# A nanobody against a bacterial polyhydroxyalkanoic acid system protein

The binder covers a mixed surface on this bacterial polyhydroxyalkanoic acid system protein. Helices, strands and a methionine-bearing loop form a hydrophobic patch, bordered by a polar rim of acidic residues, glutamine and lysine. Every structure here is predicted, and every binding outcome is inferred from those models rather than measured.

Target sequence: MPSVNVVVDHSLNRDDAKERIKKLFDKLKEDFQDKISDVNEIWNENHSDFSFKIMGLLMKGRLSVSSSDVRLDGQIPFTALPFKKLIENTIRKEAINLLSE

Starting nanobody: EVQLVESGGGLVQAGGSLRLSCVASGIEGGDGLRAWYRQPPGNERDWVATIFEKYTNYADSVKGRFTVSRDNAKNTLYLQMNSLEPEDTATYYCWDFFYRIWGQGTLVTVSS

Modelled complex:
Amino acid sequence: MPSVNVVVDHSLNRDDAKERIKKLFDKLKEDFQDKISDVNEIWNENHSDFSFKIMGLLMKGRLSVSSSDVRLDGQIPFTALPFKKLIENTIRKEAINLLSE
Amino acid sequence: EVQLVESGGGLVQAGGSLRLSCVASGIEGGDGLRAWYRQPPGNERDWVATIFEKYTNYADSVKGRFTVSRDNAKNTLYLQMNSLEPEDTATYYCWDFFYRIWGQGTLVTVSS
Repeated sequence: MPSVNVVVDHSLNRDDAKERIKKLFDKLKEDFQDKISDVNEIWNENHSDFSFKIMGLLMKGRLSVSSSDVRLDGQIPFTALPFKKLIENTIRKEAINLLSE
Repeated sequence: EVQLVESGGGLVQAGGSLRLSCVASGIEGGDGLRAWYRQPPGNERDWVATIFEKYTNYADSVKGRFTVSRDNAKNTLYLQMNSLEPEDTATYYCWDFFYRIWGQGTLVTVSS
């Protein structure tokens, strides 16, 4: 499976960063209303295993929160490979916005 | 102001063809991501097709029958629909990823 990988630095403590990034899936639902479905997110300590569907594409992966950064490591179907950079840039933008508030 | 306007819908018999258009205004021409969705009567909107640069993708239910394309000089997105089936009856909407806007929709009715 092709991968997407995003790392965003932050200057918050881990718990504050975790709190802000937990809103990521809520933000995605708001911004992509009626285009995203089957959203699932399960937190275990400082990481989340997630999945959702957009434009017939299943997106899944893990979001990890450390004391200095947030890391997203995802898997995309082969048919989504041309969109890899668009996906990574969109996620990076949303994570930066959430961590800078 | 950015606006999308769909047209080309109508009544067609099963096996027939239609071409939908979506004219964008307030956007210069570009290779950005745009998509077609459809909303069957009494149901949620379903994804139909996506175009991004030269790449296209389709829902399984329309693959091989529908073709998405665009003309950047006319700032227009197209959906060519062939071999139409009654299950294709829906209001068809275009969507722009960057501006995150919908058009108002155009109704397609496919009769047996």

Numbering is sequential along each chain, with no antibody scheme. Initially, binder L33, F52 and F97 cover the patch around target M55, F83 and L86, while binder Y37, W95 and W102 meet target K35 on the rim. Each design modifies the baseline, the best design so far, and is judged against it.

## CDR2 at the hydrophobic patch

Owing to G30S, F52W and Y99V, the predicted complex weakens greatly. Only binder F52 has steady contacts beforehand, with target F83 and L86, and the variant cannot be placed reliably. The combined replacements leave the cause open, and the baseline stays.

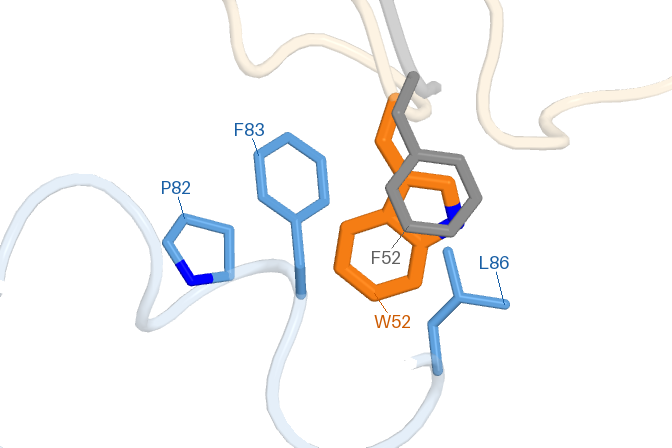
F52W beside target P82, F83 and L86, with the old side chain gray, the new one orange and target residues blue. Only one of the repeated predictions is pictured each time, with dashes for its possible hydrogen bonds; some don't hold up in repeat predictions, and the text doesn't count them.

The predicted binding verdict on T50N and F52V is much worse. Binder T50 rests against target M55, and F52 against target F83 and L86. A more polar asparagine and a smaller valine plausibly cover this greasy surface poorly. No dependable pose emerges, and both are dropped.

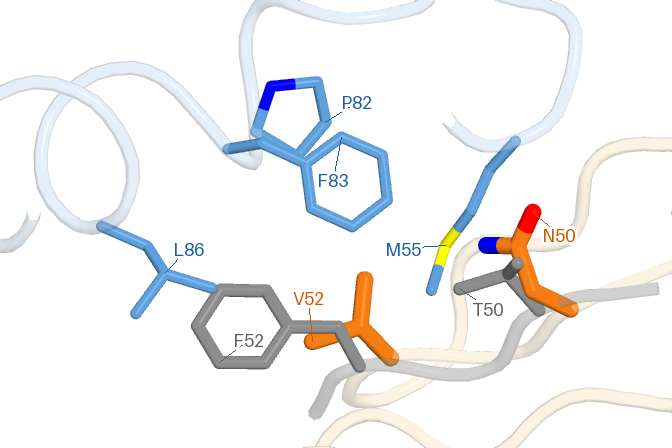
F52V and T50N with target M55, P82, F83 and L86.

## Around the target's M55 loop

Think of L33W, W95T and F98A as a predicted upgrade to binding. The pose shifts, and binder W33 keeps leucine's partners, target M55 and F83, while exchanging L86 for I54, L57 and I87. Binder T95 gives up target F32 but hydrogen-bonds to K35; position 98 has no steady contact either way. Binder R45 gains a salt bridge to target D34, and A35 and T50 form new interactions with target M55, although binder R100 loses its bridge to target E94. The broad indole may suit the patch by spanning strand and helix, but no replacement is isolated. All three enter the baseline.

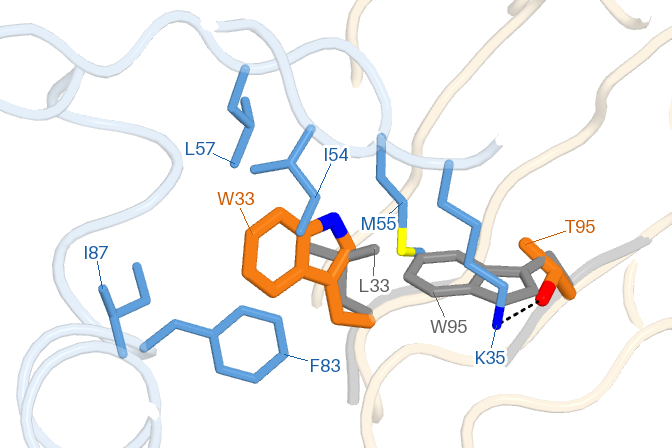
L33W and W95T among target K35, I54, M55, L57, F83 and I87, with the old binder laid onto the new pose.

Owing to W33I, A35V and T50E, the modelled complex weakens sharply, with no reliable pose. All three binder positions meet target M55, with T50 hydrogen-bonding to its backbone. Removing the indole, enlarging alanine and bringing a charge near hydrophobic residues could each contribute. None is kept.

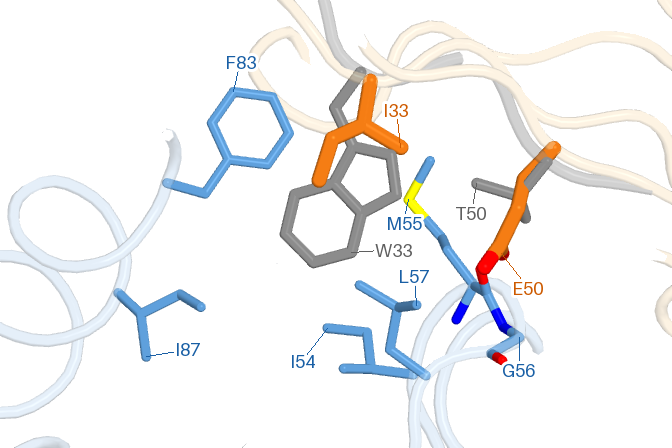
W33I and T50E laid onto the earlier pose, near target I54, M55, L57 and F83.

For N57A and Y99V, the computed verdict is steady. Binder 57 trades a glancing contact with target G56 for one with L57. Binder 99 gains a backbone hydrogen bond to target K35, while binder A35 loses target M55. These changes may offset one another, and the baseline stands.

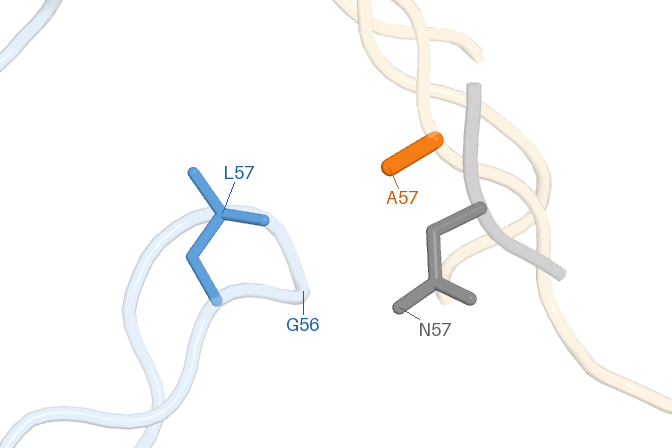
N57A beside target G56 and L57.

Think of T50R, Y55H and R100H as a large downgrade in predicted binding. Beforehand, binder T50 bonds to the backbone of target M55, Y55 lies against target T79, and R100 pairs with target D31. Arginine may crowd the loop, and mostly neutral histidine is a poor salt-bridge partner. The variant's placement is uncertain, and it is set aside.

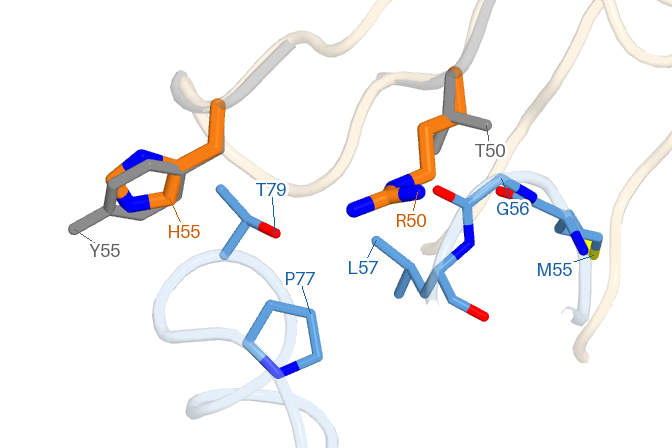
T50R and Y55H laid onto the earlier pose, near target M55, G56, L57, P77 and T79.

## CDR3 and the polar rim

Owing to G30S, K54E and Y99V, the predicted complex strengthens. Binder V99 again makes a backbone hydrogen bond to target K35 that tyrosine lacks, and binder A35 again loses target M55. Binder positions 30 and 54 have no steady contacts before or after. Since the same bond accompanies a neutral result earlier, contacts do not explain the gain. All three are carried forward.

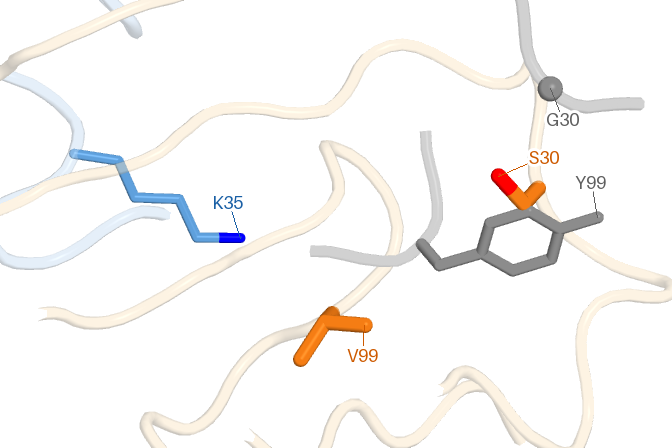
Y99V and G30S, shown with target K35.

The predicted verdict on T95V, F97Y and R100M is much worse. Valine lacks the hydroxyl that binder T95 offers target K35, and methionine cannot form R100's salt bridge to target D31. Tyrosine adds a polar group to a ring surrounded by target F32, I54, M55, L86 and T90. Any of these could account for the lack of a credible pose, and the baseline holds.

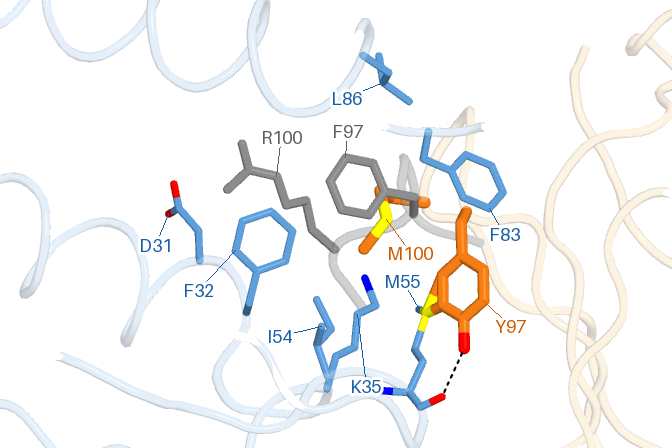
F97Y and R100M with target D31, F32, K35, I54, M55 and L86.

## Binder aromatics over the target helices

Think of F52I, Y55W and F97L as a steep downgrade to modelled binding. Binder I52 keeps target F83 but loses P82, and binder L97 keeps target F32, I54 and M55 but loses L86 and T90. Binder W33 also leaves target F83. Closer contact between binder W55 and target T79 apparently cannot repay the lost helix coverage, and nothing is retained.

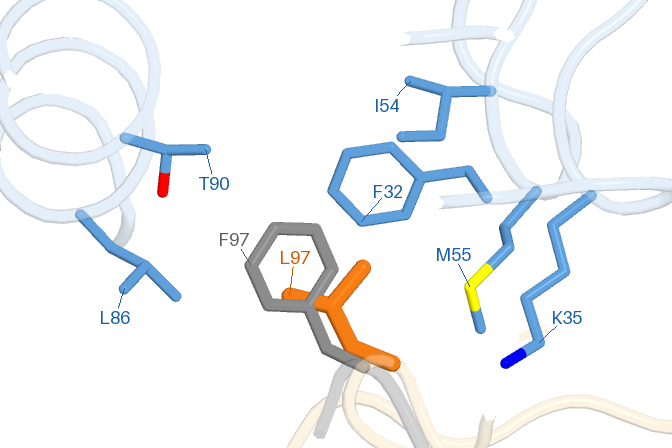
F97L among target F32, K35, I54, M55, L86 and T90.

Owing to F52Y and F97L, the computed complex weakens greatly and has no trustworthy pose. Tyrosine adds a hydroxyl near target P82 and F83, while leucine may again fall short of target L86 and T90. The recurrence casts suspicion on F97L without isolating it. Both are discarded.

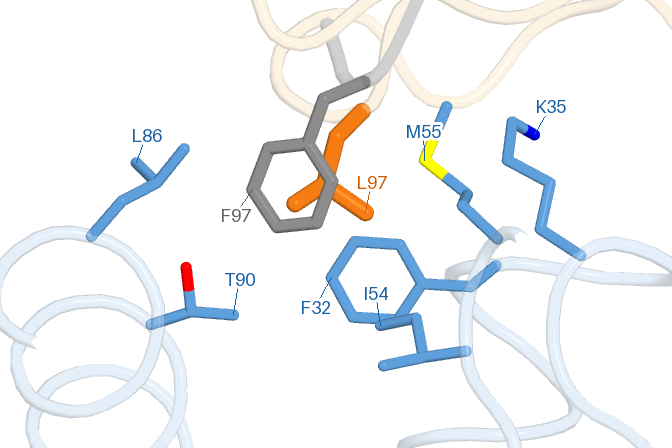
F97L in this pairing, with target F32, K35, I54, M55, L86 and T90.

For W33L and F52Y, the predicted verdict is worse. Binder Y52 preserves the contacts with target P82 and F83, but L33 no longer reaches target L57 or I87, and binder Y37 loses target M55. The smaller side chain at 33 is the likelier cause, and the baseline is unchanged.

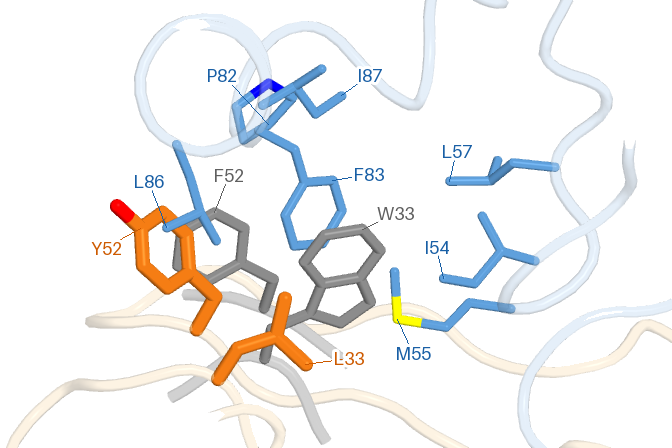
W33L and F52Y with target M55, L57, P82, F83, L86 and I87.

Think of F52W and E53Y as an expected upgrade to binding. Binder W52 keeps target F83, reaches L57 and T79, and hydrogen-bonds to the T79 backbone. Binder Y53 takes over target P82 and also meets F83, where glutamate has no steady contact. Binder A35 regains target M55. Wider aromatic coverage probably helps, and both join the baseline. F52W also appears in the unfavorable first design, so its value seems to depend on its neighbors.

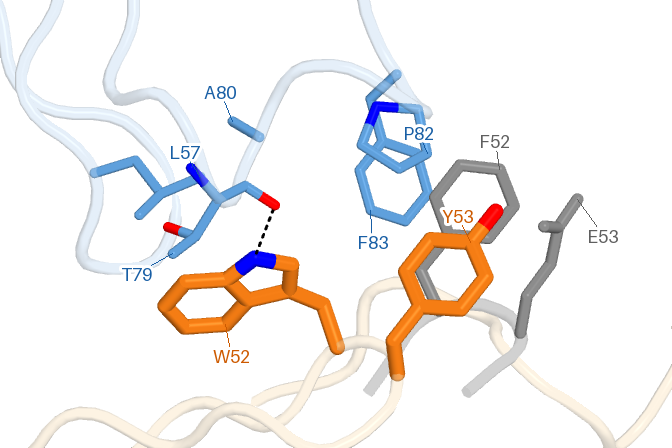
F52W and E53Y beside target L57, T79, A80, P82 and F83.

## Within and beside the M55 contact

Owing to R34M and D96A, the predicted complex weakens severely. Binder 34 still only grazes target M55, and 96 keeps its backbone hydrogen bond to target K35. Elsewhere, the hydrogen bond from binder W33 to the backbone of target M55 gives way to one from binder W47, and binder A35 and Y37 lose that methionine. An indirect effect on loop shape is possible. The pair is not adopted.

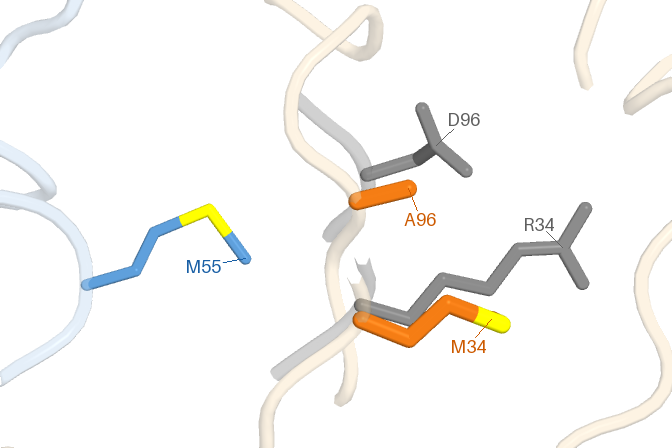
D96A and R34M, shown with target M55.

The computed verdict on E28D, R34M and D96A is worse. Binder 28 has no steady contact in either form, and 34 and 96 retain their interactions with target M55 and K35. The contacts offer no explanation, and the baseline remains.

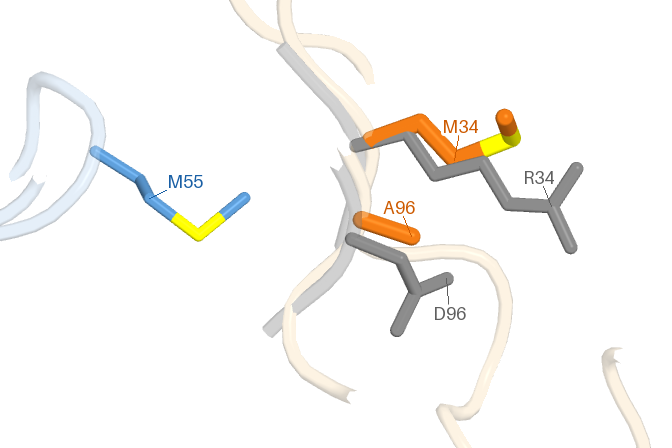
D96A and R34M in the design with E28D, shown with target M55.

Think of E28D and N57A as a predicted downgrade to binding. Binder N57 hydrogen-bonds to the backbone of target G56 in this baseline, whereas alanine merely brushes target L57, T79 and F83. Binder W33 gains target L86 but loses L57, I87 and its bond to M55. New interactions from binder W47 and T50 apparently do not compensate, and the design is dropped.

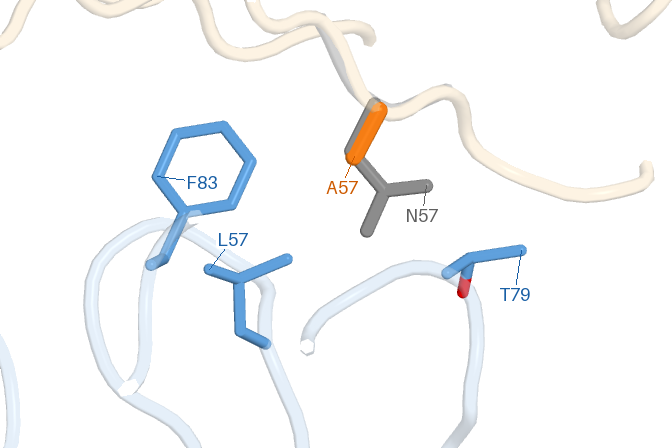
N57A near target L57, T79 and F83, with the old binder laid onto the new pose.

Owing to R34M and N57A, the modelled complex strengthens. Binder M34 stays marginal to target M55, and A57 forfeits the bond to target G56. Binder D31 and W33 gain target L86, and binder W47 takes over from W33 in bonding to the target's M55 backbone. Binder W33 loses target L57, and Y37 its bond to target K35. These mixed changes do not clearly explain the gain, but both replacements enter the baseline. Each fares poorly in other company, which suggests that combinations matter and makes D96A a suspect in the earlier losses.

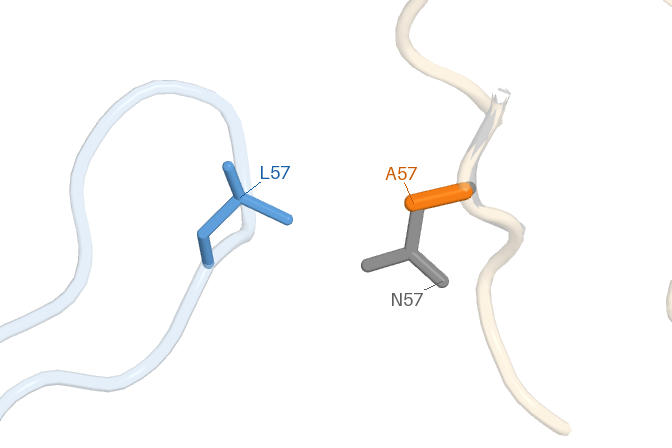
N57A near target L57, with the old binder laid onto the new pose.

For W33Y and T50I, the predicted verdict is much worse, with no dependable placement. Tyrosine offers less surface than the indole covering target I54, M55, F83 and L86, and isoleucine lacks threonine's hydroxyl for bonding to the target's M55 backbone. Either loss may matter, and neither replacement is kept.

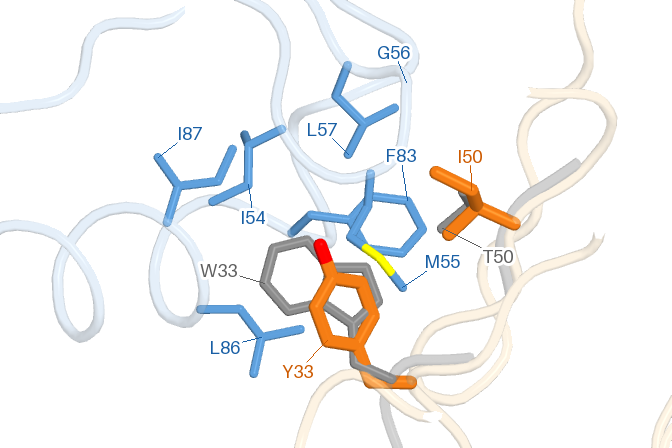
W33Y and T50I laid onto the earlier pose, near target I54, M55, F83 and L86.

## The whole interface

The best design carries G30S, L33W, R34M, F52W, E53Y, K54E, N57A, W95T, F98A and Y99V. It is predicted to bind far better than the start, through a confidently modelled interface.

Final nanobody: EVQLVESGGGLVQAGGSLRLSCVASGIEGSDGWMAWYRQPPGNERDWVATIWYEYTAYADSVKGRFTVSRDNAKNTLYLQMNSLEPEDTATYYCTDFAVRIWGQGTLVTVSS

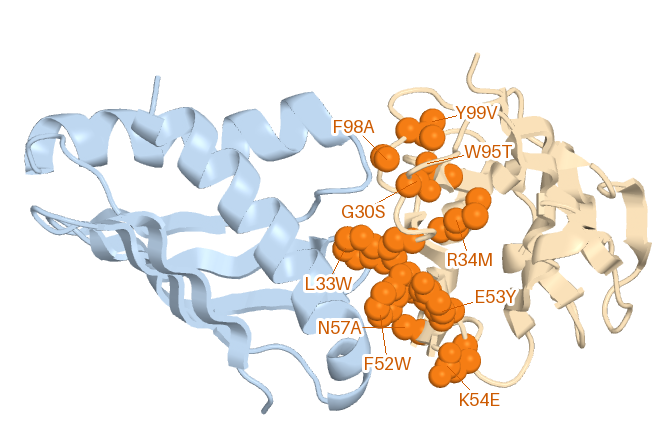
The final complex, with the target pale blue, the binder pale orange and side chains that differ from the start as orange spheres.

The predictions favor broad aromatic side chains over the hydrophobic patch. Binder W33 spans target I54, M55, F83 and L86, binder W52 and Y55 cover target P82 and F83, and binder F97 reaches from target F32 to T90. Beside them, binder W47 and the small, polar T50 hydrogen-bond to the backbone of target M55.

At the rim, they favor complementary polarity. Binder R45 and R100 pair with target D34 and D31, while target K35 lies against binder Y37, T95 and W102 and takes part in backbone hydrogen bonds with CDR3.

The models disfavor designs that shrink binder W33, put a small aliphatic residue at 52, or replace T50, D96, F97 or R100. All these preferences come from combined replacements, so each is best weighed together with its neighbors.